A methionine sits on a helix in the laminin IV type A domain of Caenorhabditis elegans laminin subunit alpha lam-3, offering a greasy side chain beside an arginine and a lysine. This domain is the target for a 68-residue minibinder. All structures and outcomes here are predictions, and none comes from an experiment.

Target sequence: QSDLVWQQMYAEDRRAVFQEPWEFYTKKHNINLLREKPSHFNSYPTDATPLYWPLPSTMLGDRTASYNGFLRFKIWNEDNRRGLHGIRPDQQYFRHFPQVIIFGNNRIELEHIPMEINDDGIYKIRLHESEWRVRHSPELTLTRKQMMVALQDTQGIYIRGTYTYPARGDAINIQEVSLDVAVPESKIVAGLSTTKAIGVEK

Starting binder: MEPGSLWEADMDFPDGIVYAFINVIEEDKIRVTLVKDDETQIFTPTREELNELLEETGALDKLVRLNQ

Structure prediction before any mutation:
């Protein structure tokens, strides 16, 4: 449990249609979408791999103040306004693809793959090494050092926008995107005791 | 410690070891993240305050740069 005071950074809502013609959409909106390849599937069709929305540049850079905080967003299908409930079988298909991808400093690339199917489309993803892994790596766990390196100079944060299989042109709404940002302490909190701690109000 | 560098150190506190991550954002802007038992503190010391903390916790000789 953190005793930090959190502020929120927000991104504008997005509507994503990841069928043909994604190249038209990217040119019209000057948005560089990311297509993920299945790291866990050897038989996955390449033309059905999920596409990812980039977060705006205002949310990138030094994100070390977001460590142990949350990235939050809502996803819902326009044909089903109750989140993702109506596409549950498709979610079974996508359960092995990351929900969020972070490109960080030192070419480190992180992914967050949800452990369970999310029917309500409400996401709260903790920026903590226990929930992430190195992208496309056989490593099962991420180290705290790797998490902090990625957050020290975050070069990209991507949220998955593809939730239907096969791609049927359903419109997916990505809404209420926020990132926790810690307000720095003026004193060391009582749980980290020191006799003459730096940052203690003098 | 130059701008753009990220460092780690184990800091000896009376209640045990605290893990520190020191992000030097600009010449005069430093963010320190302290982690113990999954609890986190974040503060922004001056360079003098950082040096005092490193000396008092025995971490000055233990700094490891994480980004190259």
């Amino acid at each position: 449990q953190s005793d930090l005071v959190w502020q929120q950074m927000y991104a504008e809502d997005r509507r994503a249609v990841f069928q043909e013609p994604w190249e038209f959409y990217t040119k019209k909106h000057n948005i560089n979408l990311l297509r993920e390849k299945p790291s866990h599937f050897n038989s996955y069709p390449t033309d059905a791999t999920p596409l990812y929305w980039p977060l705006p540049s205002t949310m990138l850079g030094d994100r070390t103040a977001s460590y142990n905080g949350f990235l939050r967003f809502k996803i819902w299908n326009e044909d089903n306004r109750r989140g993702l409930h109506g596409i549950r079988p498709d979610q079974q298909y996508f359960r092995h693809f990351p929900q969020v991808i972070i490109f960080g400093n030192n070419r480190i690339e992180l992914e967050h793959i949800p452990m369970e199917i999310n029917d309500d489309g409400i996401y709260k993803i903790r920026l903590h090494e226990s929930e992430w892994r190195v992208r496309h790596s056989p490593e099962l766990t991420l180290t705290r050092k790797q998490m902090m390196v990625a957050l020290q100079d975050t070069q990209g944060i991507y949220i998955r926008g593809t939730y239907t299989y096969p791609a049927r042109g359903d419109a997916i709404n990505i809404q209420e995107v926020s990132l926790d940002v810690a307000v720095p302490e003026s004193k060391i909190v009582a749980g980290l005791s020191t006799t003459k701690a730096i940052g203690v109000e003098k | 410690m130059e701008p753009g560098s990220l460092w780690e150190a184990d800091m000896d506190f009376p209640d045990g070891i605290v893990y520190a991550f020191i992000n030097v954002i600009e010449e005069d802007k430093i963010r320190v993240t302290l982690v113990k038992d999954d609890e986190t503190q974040i503060f922004t010391p001056t360079r003098e305050e950082l040096n005092e903390l490193l000396e008092e916790t025995g971490a000055l000789d233990k700094l490891v740069r994480l980004n190259q």

The binder's strands gather L6, F21 and T33 around that methionine, the target's M148, while binder I42 pairs its backbone with target E185. Each candidate is built on the running best and compared with it.

What does T33I/F43Y do? Predicted binding is improved, and both mutations carry forward. Isoleucine replaces a polar threonine against target M148, plausibly a better hydrophobic match. Tyrosine rests on target E185, which phenylalanine only grazes, and binder N23 gains a hydrogen bond to target T64. Either mutation could be responsible.

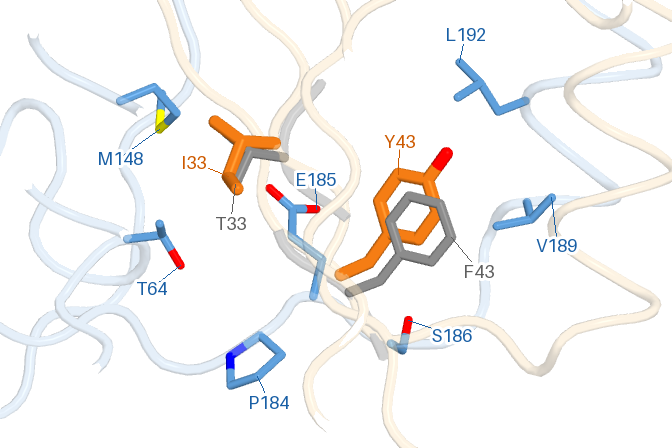
T33I and F43Y near target M148 and E185, with old side chains gray, new ones orange and target residues blue. Each close-up shows one of several predicted models, with close polar atoms joined by dashes; the text goes by what most predictions agree on, which may be fewer bonds.

How does D37W/Q68L fare? The modelled interface deteriorates. The new tryptophan's backbone hydrogen-bonds to target R144, while binder position 68 stays peripheral. The binder shifts, and its D38 and T40 lose hydrogen bonds to target N68, which may outweigh the gain.

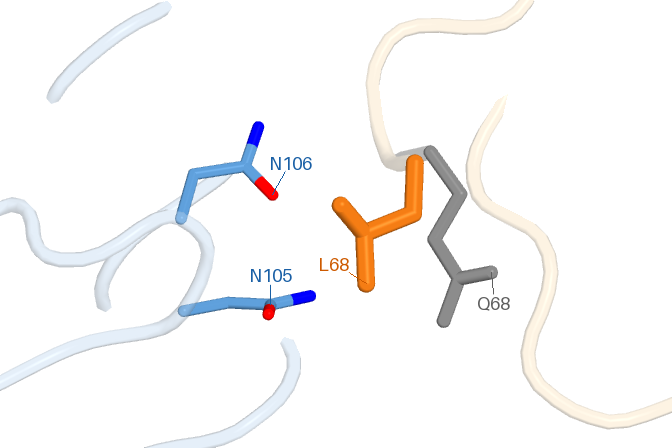
Q68L beside target N105 and N106.

What about I25A/I33Y/Y43K? Predicted binding is sharply reduced. Lysine forms a salt bridge with target E185, tyrosine reaches target T64 and A65, and alanine remains marginal. But binder R31 loses its hold on T64 and A65 as the pose moves, so the bulky tyrosine may be crowding this patch.

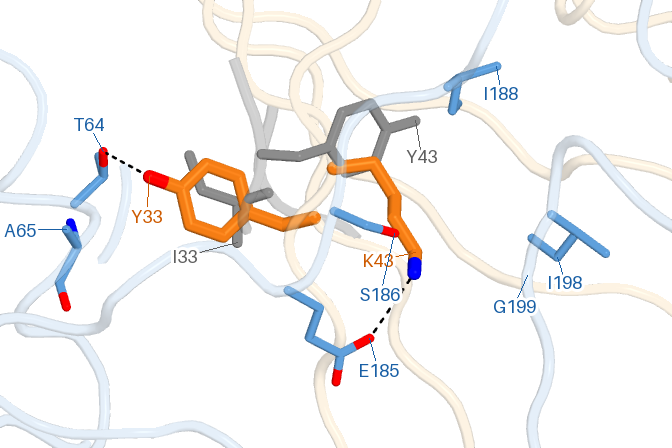
I33Y and Y43K with target T64, A65, E185 and I188.

Does N23R/E39D/L66I change anything? Predicted binding is essentially unchanged, so the running best stays. Arginine turns a hydrogen bond with target D62 into a salt bridge, aspartate reaches the target's N-terminal backbone, and isoleucine keeps leucine's contacts. Binder G4 loses its hydrogen bond to target Q152, perhaps offsetting the gains.

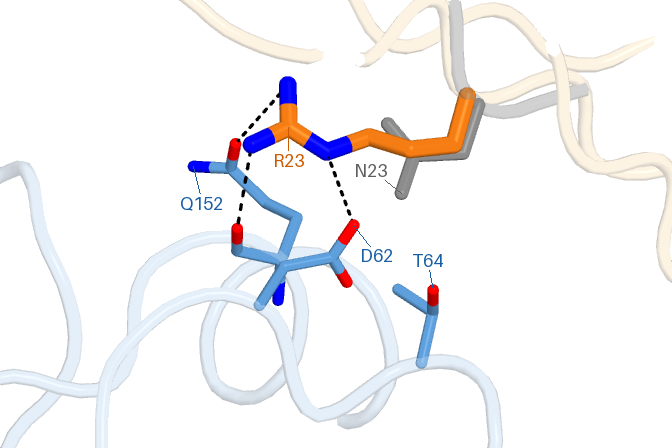
N23R among target D62, T64 and Q152.

Where does F13K/F21L/T57S lead? It is far inferior by the score. Lysine finds target I198, and serine hardly engages. Leucine keeps target M148 but gives up the ring's contacts with R144 and K145, and binder I33 slips off M148. Disruption of this central packing is a plausible cause, though no mutation is isolated.

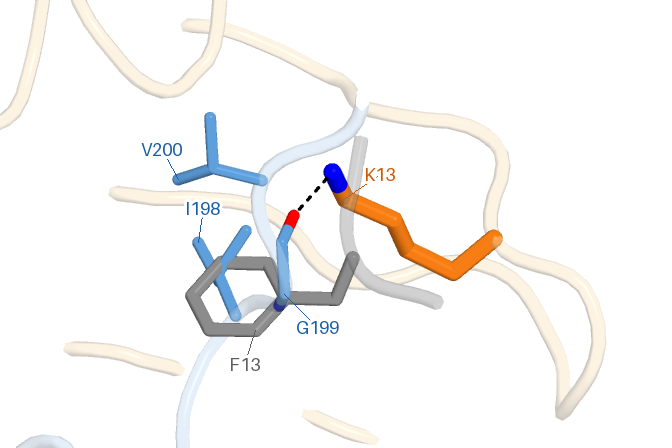
F13K near target I198 and G199, with the old binder laid onto the new pose.

What happens with R31V alone? Predicted binding holds about level. Valine gives up arginine's salt bridge to target D62 and its contacts with T64 and A65. Either these are dispensable, or new contacts from binder P14 and D15 in the shifted pose compensate.

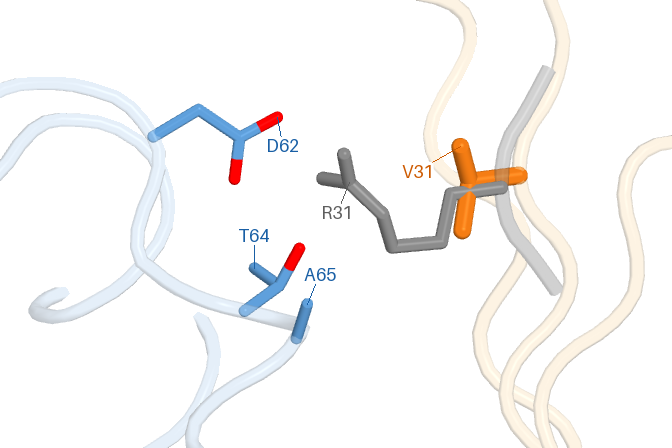
R31V with target D62, T64 and A65.

And F21E? This mutation is computed to be strongly unfavorable. Phenylalanine lies against target R144, K145 and M148, whereas with glutamate the binder cannot be placed reliably. Despite the positive charges nearby, this spot seems to need a nonpolar group against the methionine and the long carbon stems of its neighbours.

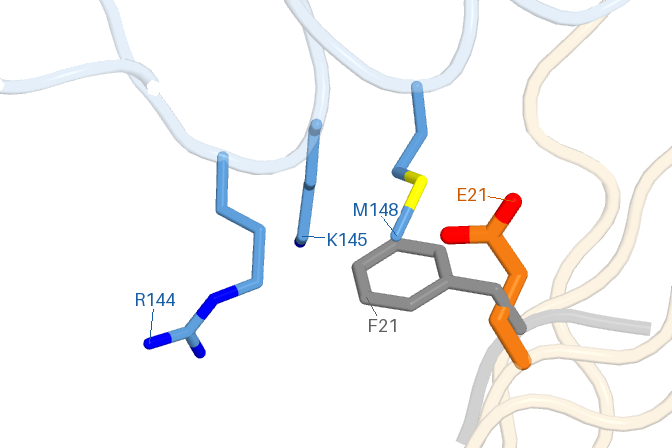
F21E with target R144, K145 and M148.

Does E56S matter? The candidate is about equal by the score. This binder helix position trades target I198 for L192 as the pose adjusts, suggesting that it has no particular need for glutamate.

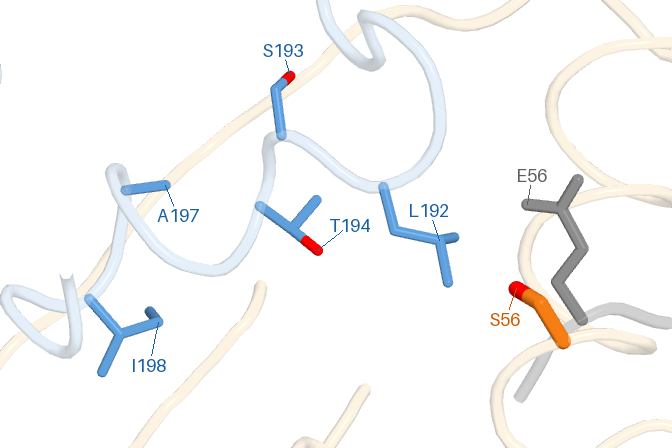
E56S near target L192 and I198.

What comes of I25K? The modelled interface improves, and this becomes the running best. Isoleucine only brushes target D62, while lysine lies against it and forms a salt bridge. With no other mutation involved, added reach and complementary charge are the likely explanation.

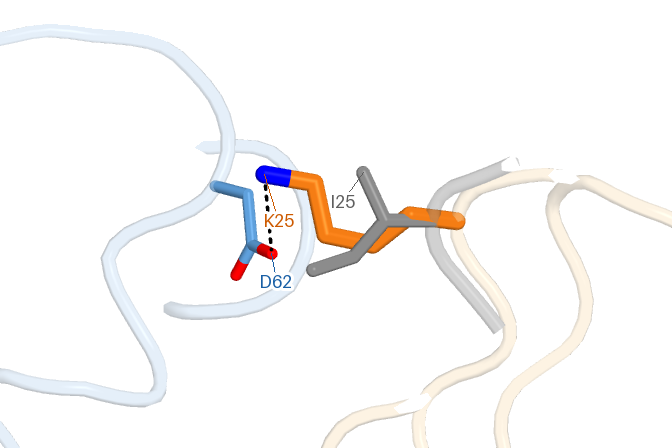
I25K beside target D62.

How does Y19E/R31L/I42V compare? It is superior by the score, and all three mutations are kept. Glutamate forms a salt bridge with target R144, which tyrosine scarcely reaches. Leucine retains contact with target A65, and valine settles against target L4, A182 and P184, pairing its backbone with E185. The shift costs binder K25 its salt bridge, and the net gain belongs to the set as a whole.

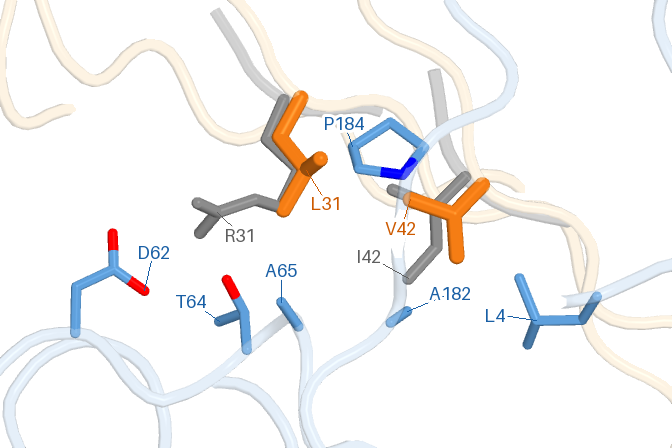
R31L and I42V with target L4, A65, A182 and P184.

What does E39D/D61P bring? Predicted binding is much the same. Aspartate hydrogen-bonds to the backbone of target Q1 and S2, while proline makes no lasting contact. Binder D38 loses hydrogen bonds to target N68 and H128, so the exchange may be even.

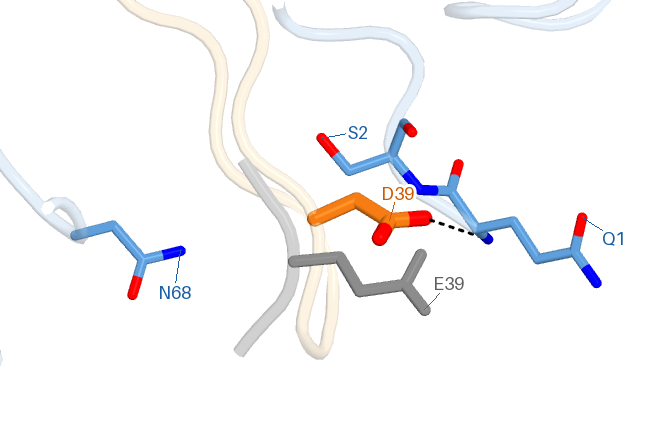
E39D near target Q1, S2 and N68.

How does the binder take T44E/P45V? The pair is computed to be neutral. Glutamate keeps threonine's contact with target P184 and adds a backbone hydrogen bond to E185, while valine newly meets target I188. The contacts alone do not explain the flat result.

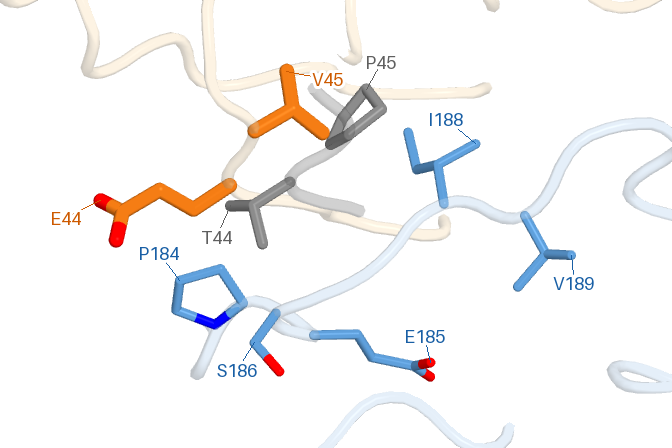
T44E and P45V beside target P184, E185 and I188.

What follows from L6I/Y43F? The modelled interface neither improves nor deteriorates appreciably. Isoleucine holds target M148 and Q152 but lets go of V149, while phenylalanine keeps tyrosine's partners and adds target I188. Both swaps are conservative, which may explain the tolerance.

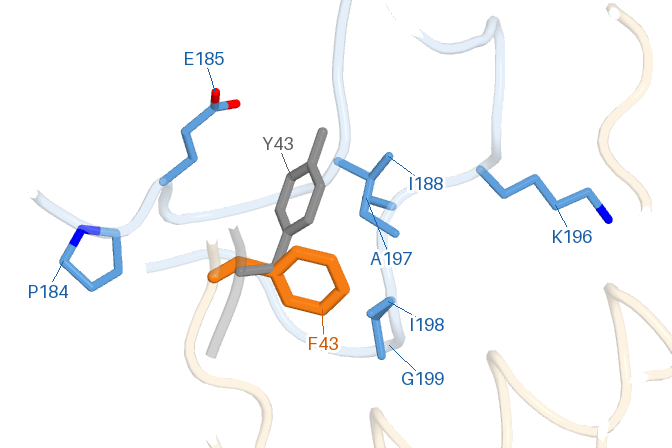
Y43F among target E185, I188 and I198.

What is the effect of F21I/T40D/Q41E? Predicted binding is roughly unchanged. Isoleucine still covers target R144 and M148, so an aromatic ring appears optional here. Aspartate preserves the hydrogen bond to target N68. Glutamate leaves target I198 for the like-charged E185 and E201, with no evident net cost.

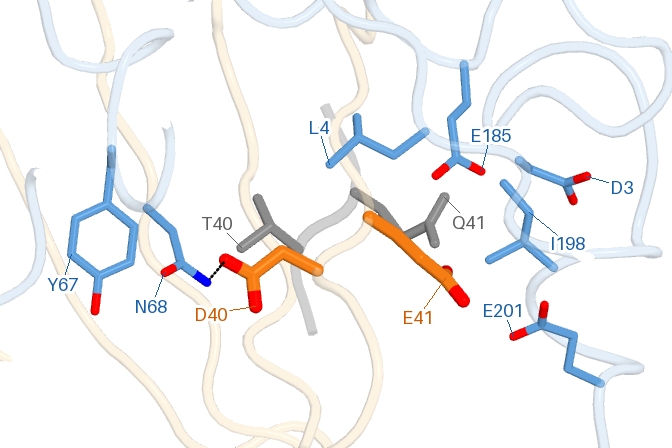
T40D and Q41E with target N68, E185 and E201.

How about L31I/Q41R/V42K? Predicted binding is reduced. Isoleucine loses target A65, and arginine moves from target I198 toward S2 and D3. Lysine keeps the pairing with target E185 and adds hydrogen bonds, but leaves target L4. Placing a charge in this largely nonpolar patch may be costly, though the other mutations could also contribute.

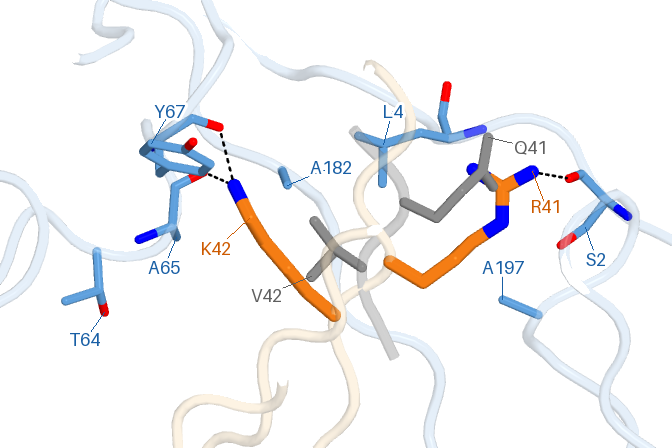
Q41R and V42K near target S2, L4, A65 and Y67.

What does Y43F do by itself? It is about level by the score. Phenylalanine retains target E185 and I198 and adds I188 and G199, suggesting that the tyrosine hydroxyl contributes little.

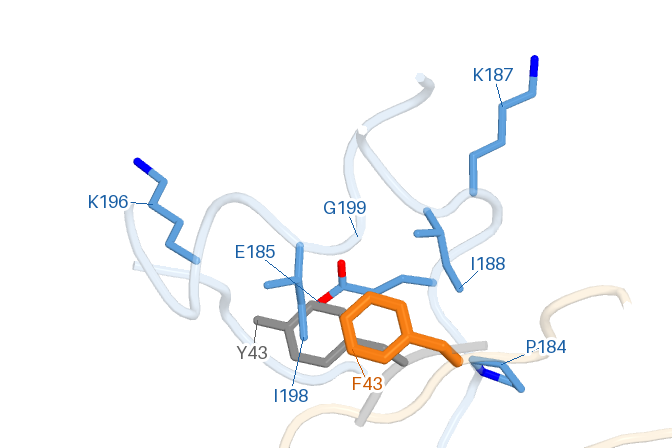
Y43F with target E185, I188, I198 and G199.

The best design overall carries Y19E/I25K/R31L/T33I/I42V/F43Y. Its predicted binding is greatly improved over the start, and its interface is modelled with confidence.

Final binder: MEPGSLWEADMDFPDGIVEAFINVKEEDKILVILVKDDETQVYTPTREELNELLEETGALDKLVRLNQ

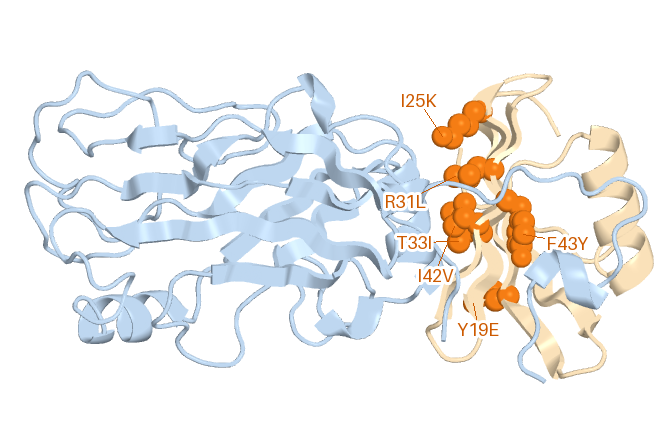
The final complex, with the target pale blue, the binder pale orange and side chains that differ from the start as orange spheres.

The predictions favor a hydrophobic centre over target M148, supplied by binder L6, F21 and I33. Around it, they favor an acid at binder position 19 facing target R144, and lysine at 25 near target D62, although that salt bridge is absent from the final pose. A compact nonpolar residue at binder position 42 suits the patch beside the backbone pairing with target E185, and either phenylalanine or tyrosine serves at 43. Binder N23, D38, T40 and N67 supply surrounding hydrogen bonds.

The clearest thing to avoid is an acid at binder position 21. A bulky ring at 33 and lysine at 42 are also suspect, though each appears only alongside other mutations. Extra contacts near the ends of the target chain often leave predicted binding unchanged, so they are a poor reason to disturb the central packing.